# Side-chain swaps in a nanobody against a rose cupredoxin

The binder covered a patch of loops and adjoining strand on a putative cupredoxin from Rosa chinensis, a surface mixing aromatic, aliphatic and charged side chains. All structures and binding outcomes here were computed, and none was measured.

Target: MLSATEARKYRVGGDLGWTIPPSGAATYASWASKYTFKVDKDLLGFDFKAGKNDVIVVTKENFDICNTTKPLYQYKGPVFPRAAISGTYYLTFSFAGHCAKGQKVAIYFAP

Starting nanobody: DVQLQASGGGSVQAGGSLRLSCVASQNVWDFLGVGWYRQVPGSQRERVALIAFDKTDYAGSVEGRFTISRDNAKNSIYLQMNNLKPEDSAVYYCRAYDGGDYWGQGTQVTVSS

In silico complex, binder last:
């Protein structure tokens, strides 16, 4: 779908995908550290089946304590978000217990 | 698809104020970024002010003078422009982003010295 022109699509978690990571809570942070993501160019790919998973955007505070009850936004189907504003975005799964078990990722998008 | 209608441009003298409005055909809170860009003839569009979730961003040249805001009930975003300068003269475009780019038609702002 995306042409080869500049936009790169990064599958969050690589081959693991979006799940409770068997290798522990640092999994997604380690994955994210491999790349530099740019605003208006790079896409994140969250590959999940609608109804069995989601992605929610949360504040840093709620990310740190895994409070998933007040998301800033919720993606209910497979999604390829890009950022328009530079900064760190905090993403997790809304189902109870998943954030605390490591299904969360902080992604910095550079200008 | 989202359709955006920008309005509120006009001519003012330096030091004056204008308020731009952009009405979206649907709720824009679901978007990864909404806001304002501007373009002078012969140049690329440049970012002026954006909102995404709990983040706002202003170009350095307008910080402290321009304020972006939103009204979810009216599907609208606004740009309050104070202490306008001749270099703020441009066509102002609203933008919404939801996997694709949606642009308003633009509204002309002209600031005379």
């Amino acid at each position: 779908m995306l042409s080869a022109t500049e936009a790169r699509k990064y599958r969050v978690g690589g081959d693991l995908g979006w799940t409770i990571p068997p290798s522990g809570a640092a999994t997604y942070a380690s994955w994210a550290s491999k790349y530099t993501f740019k605003v208006d160019k790079d896409l994140l790919g969250f590959d999940f089946k609608a109804g069995k998973n989601d992605v929610i955007v949360v504040t840093k505070e709620n990310f740190d304590i895994c409070n998933t009850t007040k998301p800033l936004y919720q993606y209910k189907g497979p999604v390829f978000p890009r950022a328009a504003i530079s900064g760190t975005y905090y993403l997790t799964f809304s189902f109870a217990g998943h954030c605390a078990k490591g299904q969360k990722v902080a992604i910095y998008f550079a200008p | 698809d989202v359709q955006l209608q920008a309005s509120g441009g006009g001519s003012v003298q330096a030091g004056g104020s204008l308020r731009l409005s952009c009405v979206a055909s649907q709720n824009v809170w679901d978007f990864l970024g909404v806001g304002w860009y501007r373009q002078v003839p012969g140049s690329q569009r440049e970012r002026v002010a954006l909102i995404a979730f709990d983040k706002t961003d202003y170009a350095g040249s307008v910080e402290g003078r321009f304020t972006i805001s939103r009204d979810n009930a009216k599907n609208s975003i606004y740009l309050q422009m104070n202490n306008l300068k001749p270099e703020d003269s441009a066509v102002y475009y609203c933008r919404a982003y939801d996997g694709g780019d949606y642009w308003g038609q633009g509204t002309q702002v002209t600031v005379s010295s």

Residues were numbered sequentially along each chain, not by an antibody scheme. Every swap was in the binder, and each mutant was compared with the parent sequence, meaning the best design up to that point.

## K to Y at position 55

In CDR2, K55 lay against target I85, G87 and Y89 and hydrogen-bonded to the T88 backbone. With tyrosine there, the binder was predicted to fall far below the parent sequence. No reliable pose emerged, perhaps because a rigid ring could not reproduce lysine's flexible reach.

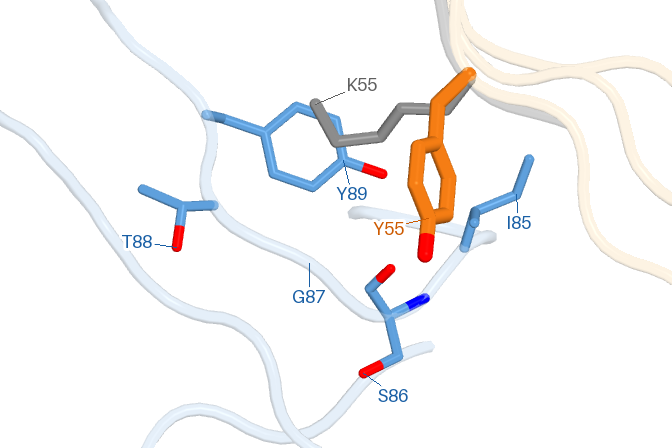
K to Y at position 55, overlaid on the earlier pose, with the old side chain gray, the new one orange and target I85 to Y89 blue. In every panel, a dashed line is a polar contact in that particular model; the text counts only contacts that most of the models share.

## Y to D at position 97

Y97, in CDR3, rested against target R82 and hydrogen-bonded to it. Next to the parent sequence, the aspartate mutant was predicted to bind about equally well. D97 only grazed R82, so the opposite charges apparently brought no net benefit.

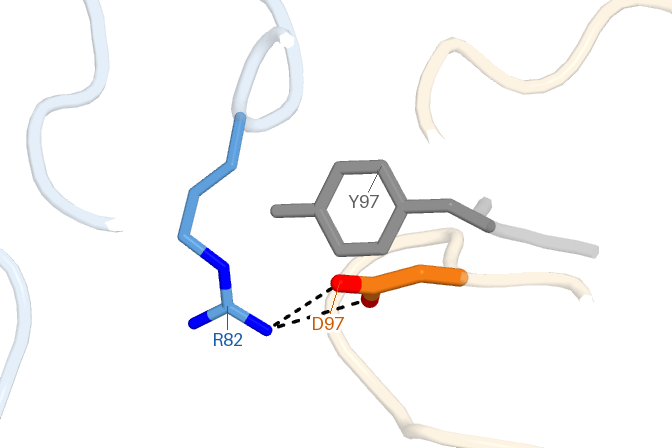
Y to D at position 97, with target R82.

## Y to S at position 97

Serine replaced the same tyrosine that bonded to target R82. The prediction flagged little change in affinity. S97 hardly reached R82, again suggesting that the tyrosine's contact was dispensable.

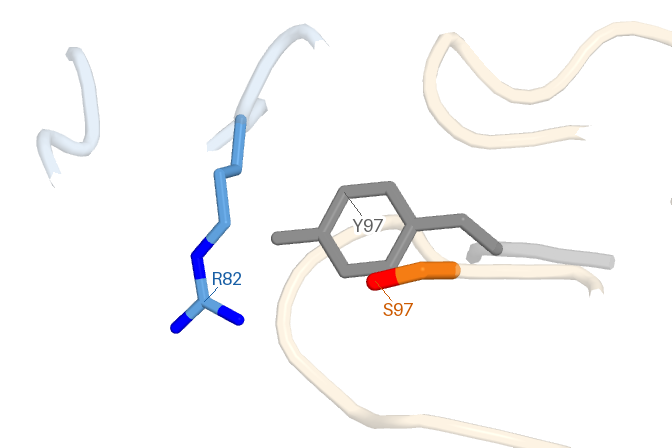
Y to S at position 97, with target R82.

## D to L at position 30 and K to S at position 55

D30, in CDR1, touched target Y73, while K55 lay along the target strand. Together, these swaps impaired predicted binding. L30 still met Y73, but S55 only brushed I85. Losing lysine's reach plausibly outweighed new contacts from binder L32 and Y97, although neither swap was isolated.

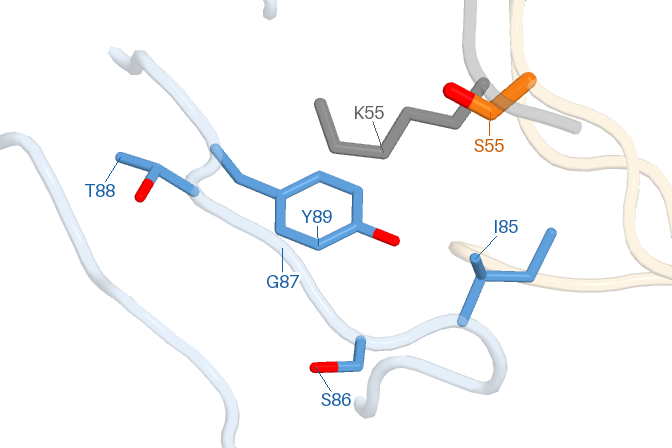
K to S at position 55, with target I85 to Y89.

## G to F at position 99

G99, in CDR3, scarcely touched target R82. Carrying phenylalanine, the binder roughly matched the parent sequence in predicted binding. The ring met target V79 and F80, while binder L32 reached target Y89 and binder Y97 bonded to target D40. The contacts did not explain the lack of gain.

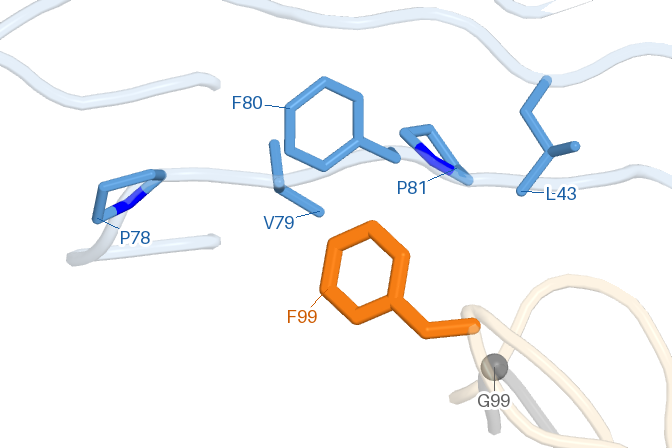
G to F at position 99, near target L43 and P78 to P81.

## K to V at position 55

Valine replaced the lysine bonded to the target T88 backbone. Beside the parent sequence, this mutant was predicted to bind far worse, and it had no dependable pose. Like tyrosine and serine, valine lacked the long, amine-tipped chain that this site seemed to prefer.

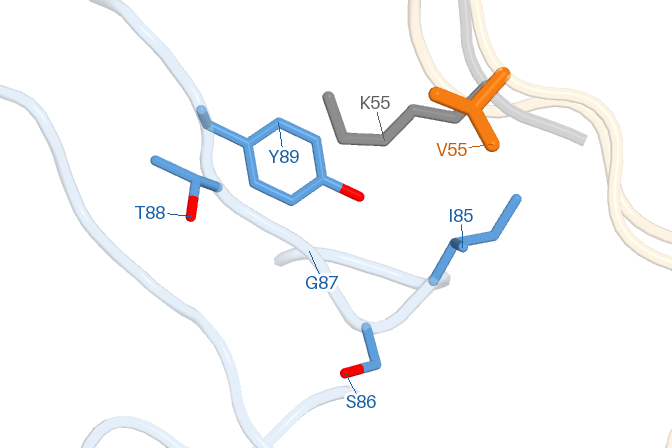
K to V at position 55, with target I85 to Y89.

## L to I at position 32 and I to M at position 51

L32, in CDR1, contacted target Y75, P81 and R82, and I51 skimmed target I85. The pair registered as roughly neutral for predicted affinity. I32 shifted to target Y73 and Y75, binder D30 lost Y73, and M51 stayed marginal, suggesting an even trade of contacts.

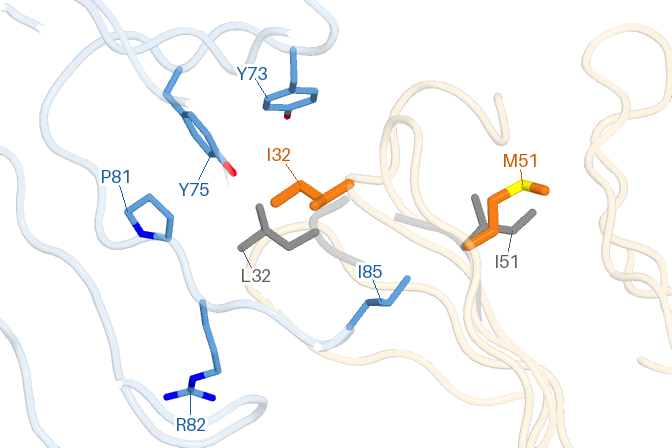
L to I at position 32 and I to M at position 51, with target Y73, Y75, P81, R82 and I85.

## L to I at position 32 and Y to W at position 97

L32 and Y97 both touched target R82, with L32 also meeting Y75 and P81. Introduced together, the swaps improved predicted binding, and this mutant became the parent sequence. I32 contacted target Y73, Y75 and P81, W97 settled on A84, and binder D30 lost Y73. Broader nonpolar coverage may have helped, but tryptophan was not tested alone.

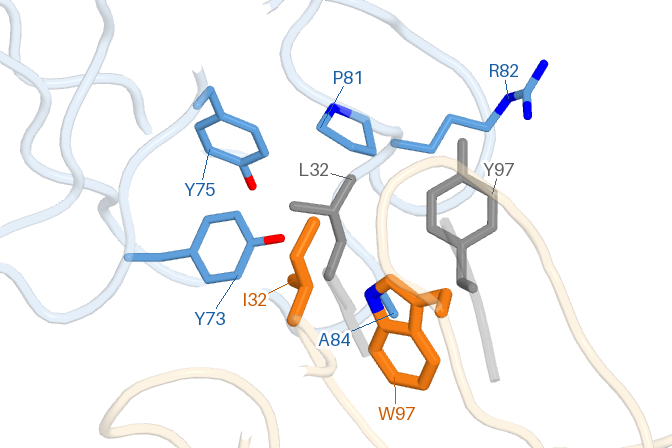
L to I at position 32 and Y to W at position 97, with target Y73, Y75, P81, R82 and A84.

## I to L at position 32 and F to Y at position 53

I32 touched target Y73, Y75 and P81, while F53, in CDR2, sat among target V57, L72, Y73, F80 and Y89. The double mutant greatly underperformed the parent sequence in predicted binding. L32 exchanged Y73 for R82, and Y53 lost F80 but hydrogen-bonded to Y75. A hydroxyl may have suited this hydrophobic pocket poorly, though the reversion could also have contributed.

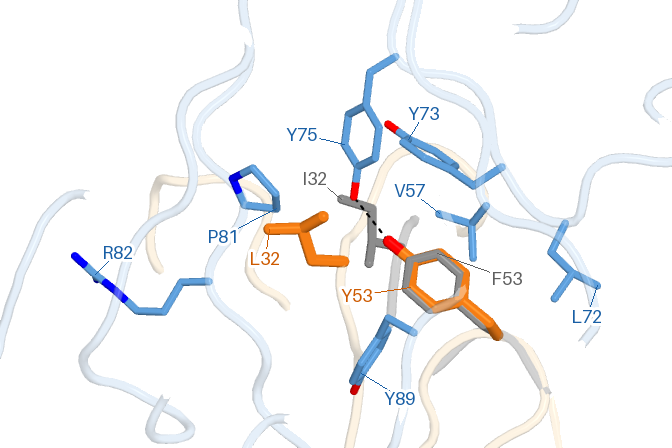
I to L at position 32 and F to Y at position 53, with target V57, L72, Y73, Y75, P81, R82 and Y89.

## D to T at position 30

D30 now only grazed target Y73. Compared with the parent sequence, the threonine mutant was expected to bind about as well. T30 remained peripheral, so the lost charge probably mattered little.

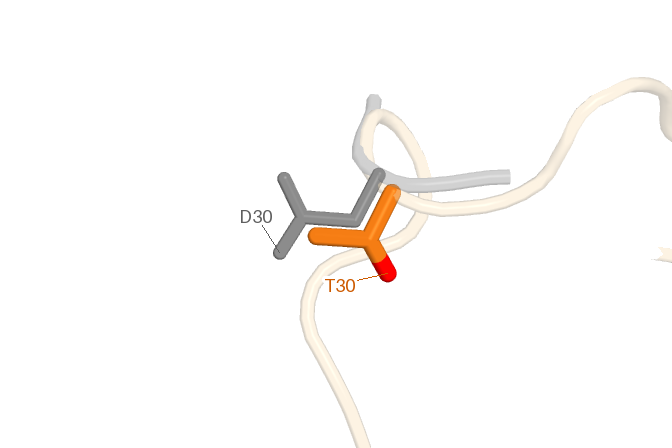
D to T at position 30, with no target residue near enough to draw.

## F to Q at position 53 and T to A at position 56

F53 occupied the hydrophobic pocket, and T56 brushed target I85. The model flagged a large affinity loss and gave no credible pose. Placing a polar amide among nonpolar groups was the likelier cause, although the swaps were not separated.

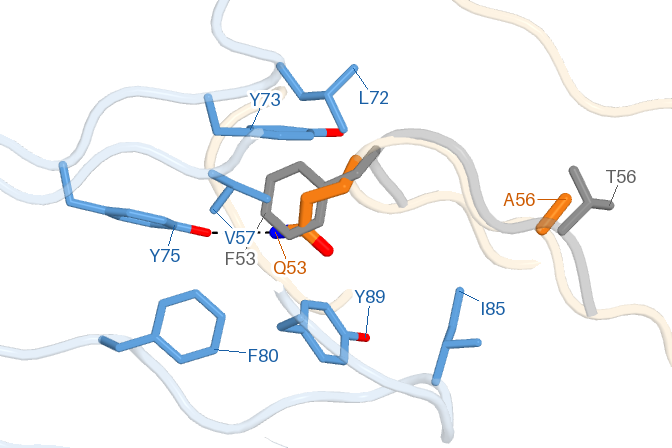
F to Q at position 53 and T to A at position 56, with target V57, L72, Y73, Y75, F80, I85 and Y89.

## I to M at position 32

I32 rested on target Y73, Y75 and P81. Introducing methionine weakened predicted binding. The pose shifted, with M32 on target P81, R82 and A83 and binder W97 reaching R82. The longer, unbranched chain perhaps fitted less well beside the two tyrosines.

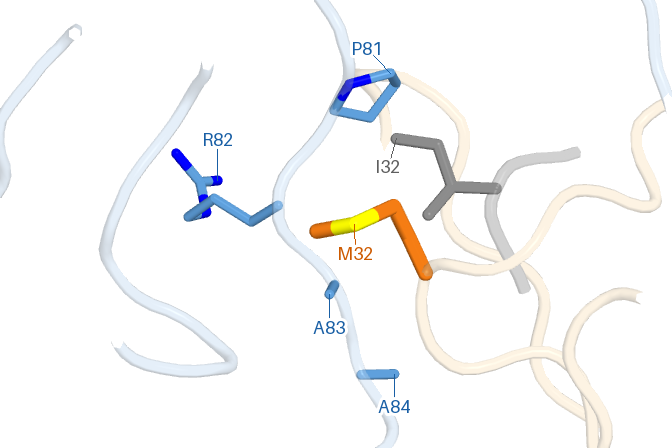
I to M at position 32, with the old binder overlaid on the new pose beside target P81 to A84.

## I to K at position 51 and T to P at position 56

Both original residues lightly touched target I85. This mutant was predicted to trail the parent sequence by a wide margin. K51 stayed marginal, P56 made no lasting contact, and binder K55 lost target G87. Despite a salt bridge from binder R95 to target D40, the added charge or the proline may have unsettled CDR2.

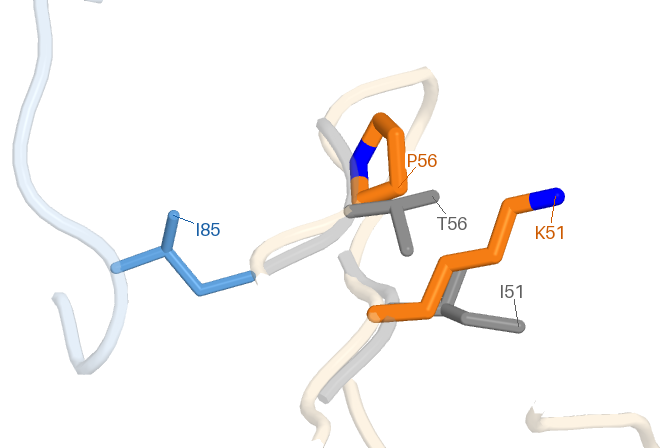
I to K at position 51 and T to P at position 56, with target I85.

## A to E at position 52 and D to T at position 98

A52 barely reached target I85, and D98 barely reached target Y73. Relative to the parent sequence, the mutant was predicted to bind better, and both swaps were kept. E52 lay against target A83, A84, I85 and Y89, hydrogen-bonding to the A84 and I85 backbone and to Y89. T98 only skimmed Y73 and P81. The glutamate network was the likelier contributor, though it was not isolated.

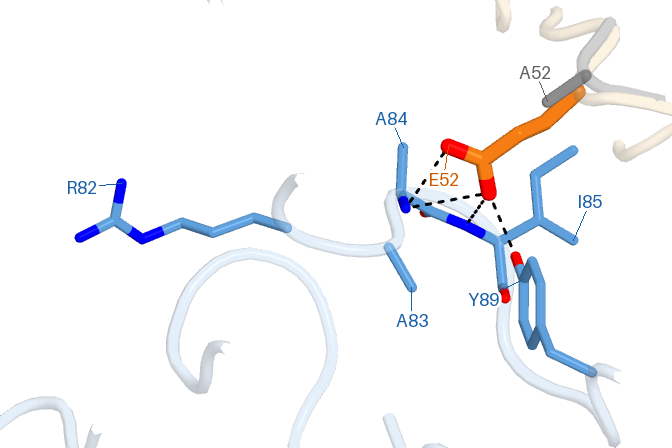
A to E at position 52, with target R82 to I85 and Y89.

## D to M at position 30 and G to W at position 99

D30 grazed target Y73, and G99 had no stable contact. The prediction pointed to lower affinity. M30 remained peripheral, W99 met target Y75 and V79, and binder R95 formed a salt bridge with target D40. These added contacts left the decline unexplained.

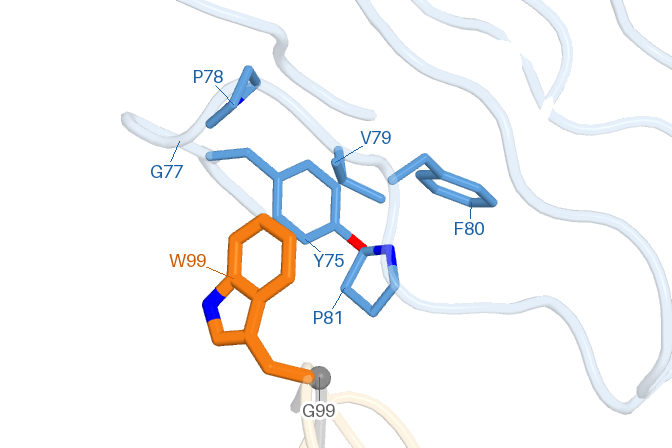
G to W at position 99, with target Y75 and G77 to P81.

## L to V at position 50

L50, in CDR2, covered target A84 and I85. Shortening it to valine impaired predicted binding. V50 retained only I85, and binder W97 also lost A84, suggesting that leucine's length supported a shared hydrophobic contact.

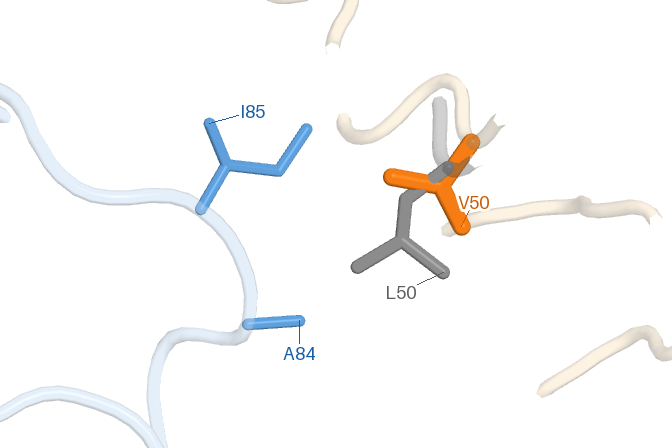
L to V at position 50, with target A84 and I85.

## R to P at position 95 and T to L at position 98

R95 lightly touched target D40 and A84, and T98 brushed Y73 and P81. With both swaps, predicted binding fell far short of the parent sequence. Neither new residue held a contact, and the pose moved, separating binder I32, E52 and W97 from target Y73, Y89 and A84, respectively. Proline may have distorted the base of CDR3, though leucine's role was unresolved.

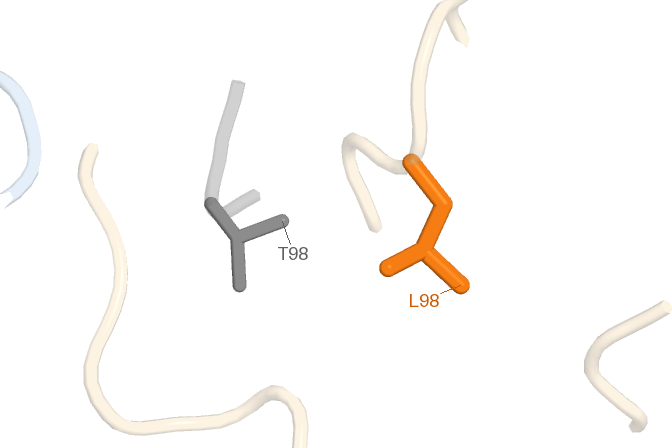
T to L at position 98, with the old binder overlaid on the new pose and no target residue near enough to draw.

## I to E at position 32 and E to I at position 52

I32 contacted target Y73 and P81, while E52 made its hydrogen-bond network. Against the parent sequence, this mutant was predicted to bind much worse. In a shifted pose, E32 bonded to target Y75, I52 touched A84 and I85 without hydrogen bonds, and binder L50 and W97 lost A84. Either exchange of polar and nonpolar character could have been responsible.

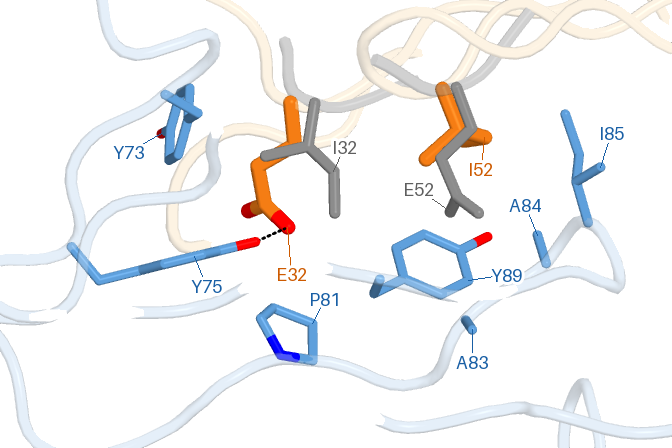
I to E at position 32 and E to I at position 52, with target Y73, Y75, P81, A83 to I85 and Y89.

## F to V at position 53

F53 contacted target V57, L72, Y73, F80 and Y89. The model flagged an affinity gain for valine, and the swap was retained. V53 kept V57, L72 and Y89, while binder T98 closed onto Y73. A smaller, still nonpolar side chain may have let the binder seat more comfortably.

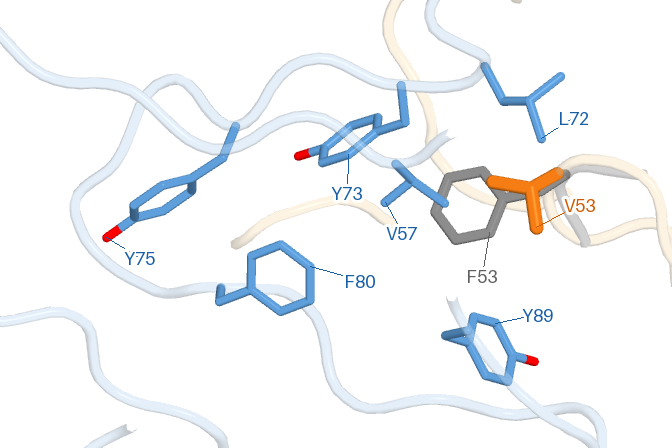
F to V at position 53, with target V57, L72, Y73, Y75, F80 and Y89.

## The final design and the target's preferences

The best design carried I32, E52, V53, W97 and T98. It was predicted to bind far better than the starting nanobody, with a confidently modelled interface.

Final nanobody: DVQLQASGGGSVQAGGSLRLSCVASQNVWDFIGVGWYRQVPGSQRERVALIEVDKTDYAGSVEGRFTISRDNAKNSIYLQMNNLKPEDSAVYYCRAWTGGDYWGQGTQVTVSS

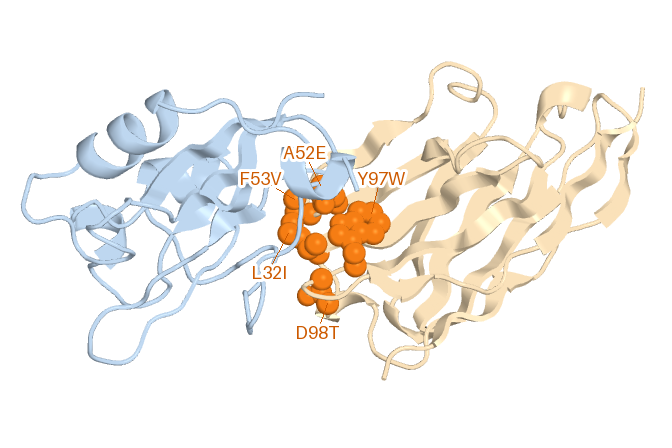
The final complex, with the target pale blue, the binder pale orange and the changed side chains as orange spheres.

The predictions favored an interface centered on CDR2. Its preferred residues were leucine at 50 over target A84 and I85, glutamate at 52 bonding to their backbone and to Y89, a compact hydrophobe at 53 against target V57, L72 and Y89, and lysine at 55 reaching the T88 backbone. Binder D54 and D57 touched target L72 and I85, respectively, but were never varied.

Around this core, the predictions favored isoleucine at 32 against target Y73 and P81, tryptophan at 97 on A84, and threonine at 98 bonding to Y73, although each arrived in a paired swap. They disfavored replacing K55, shortening L50 or placing methionine at 32. Combinations with polar groups at 53, charge at 32 or 51, or proline at 56 or 95 also fared poorly, and added bulk at 99 brought no predicted benefit.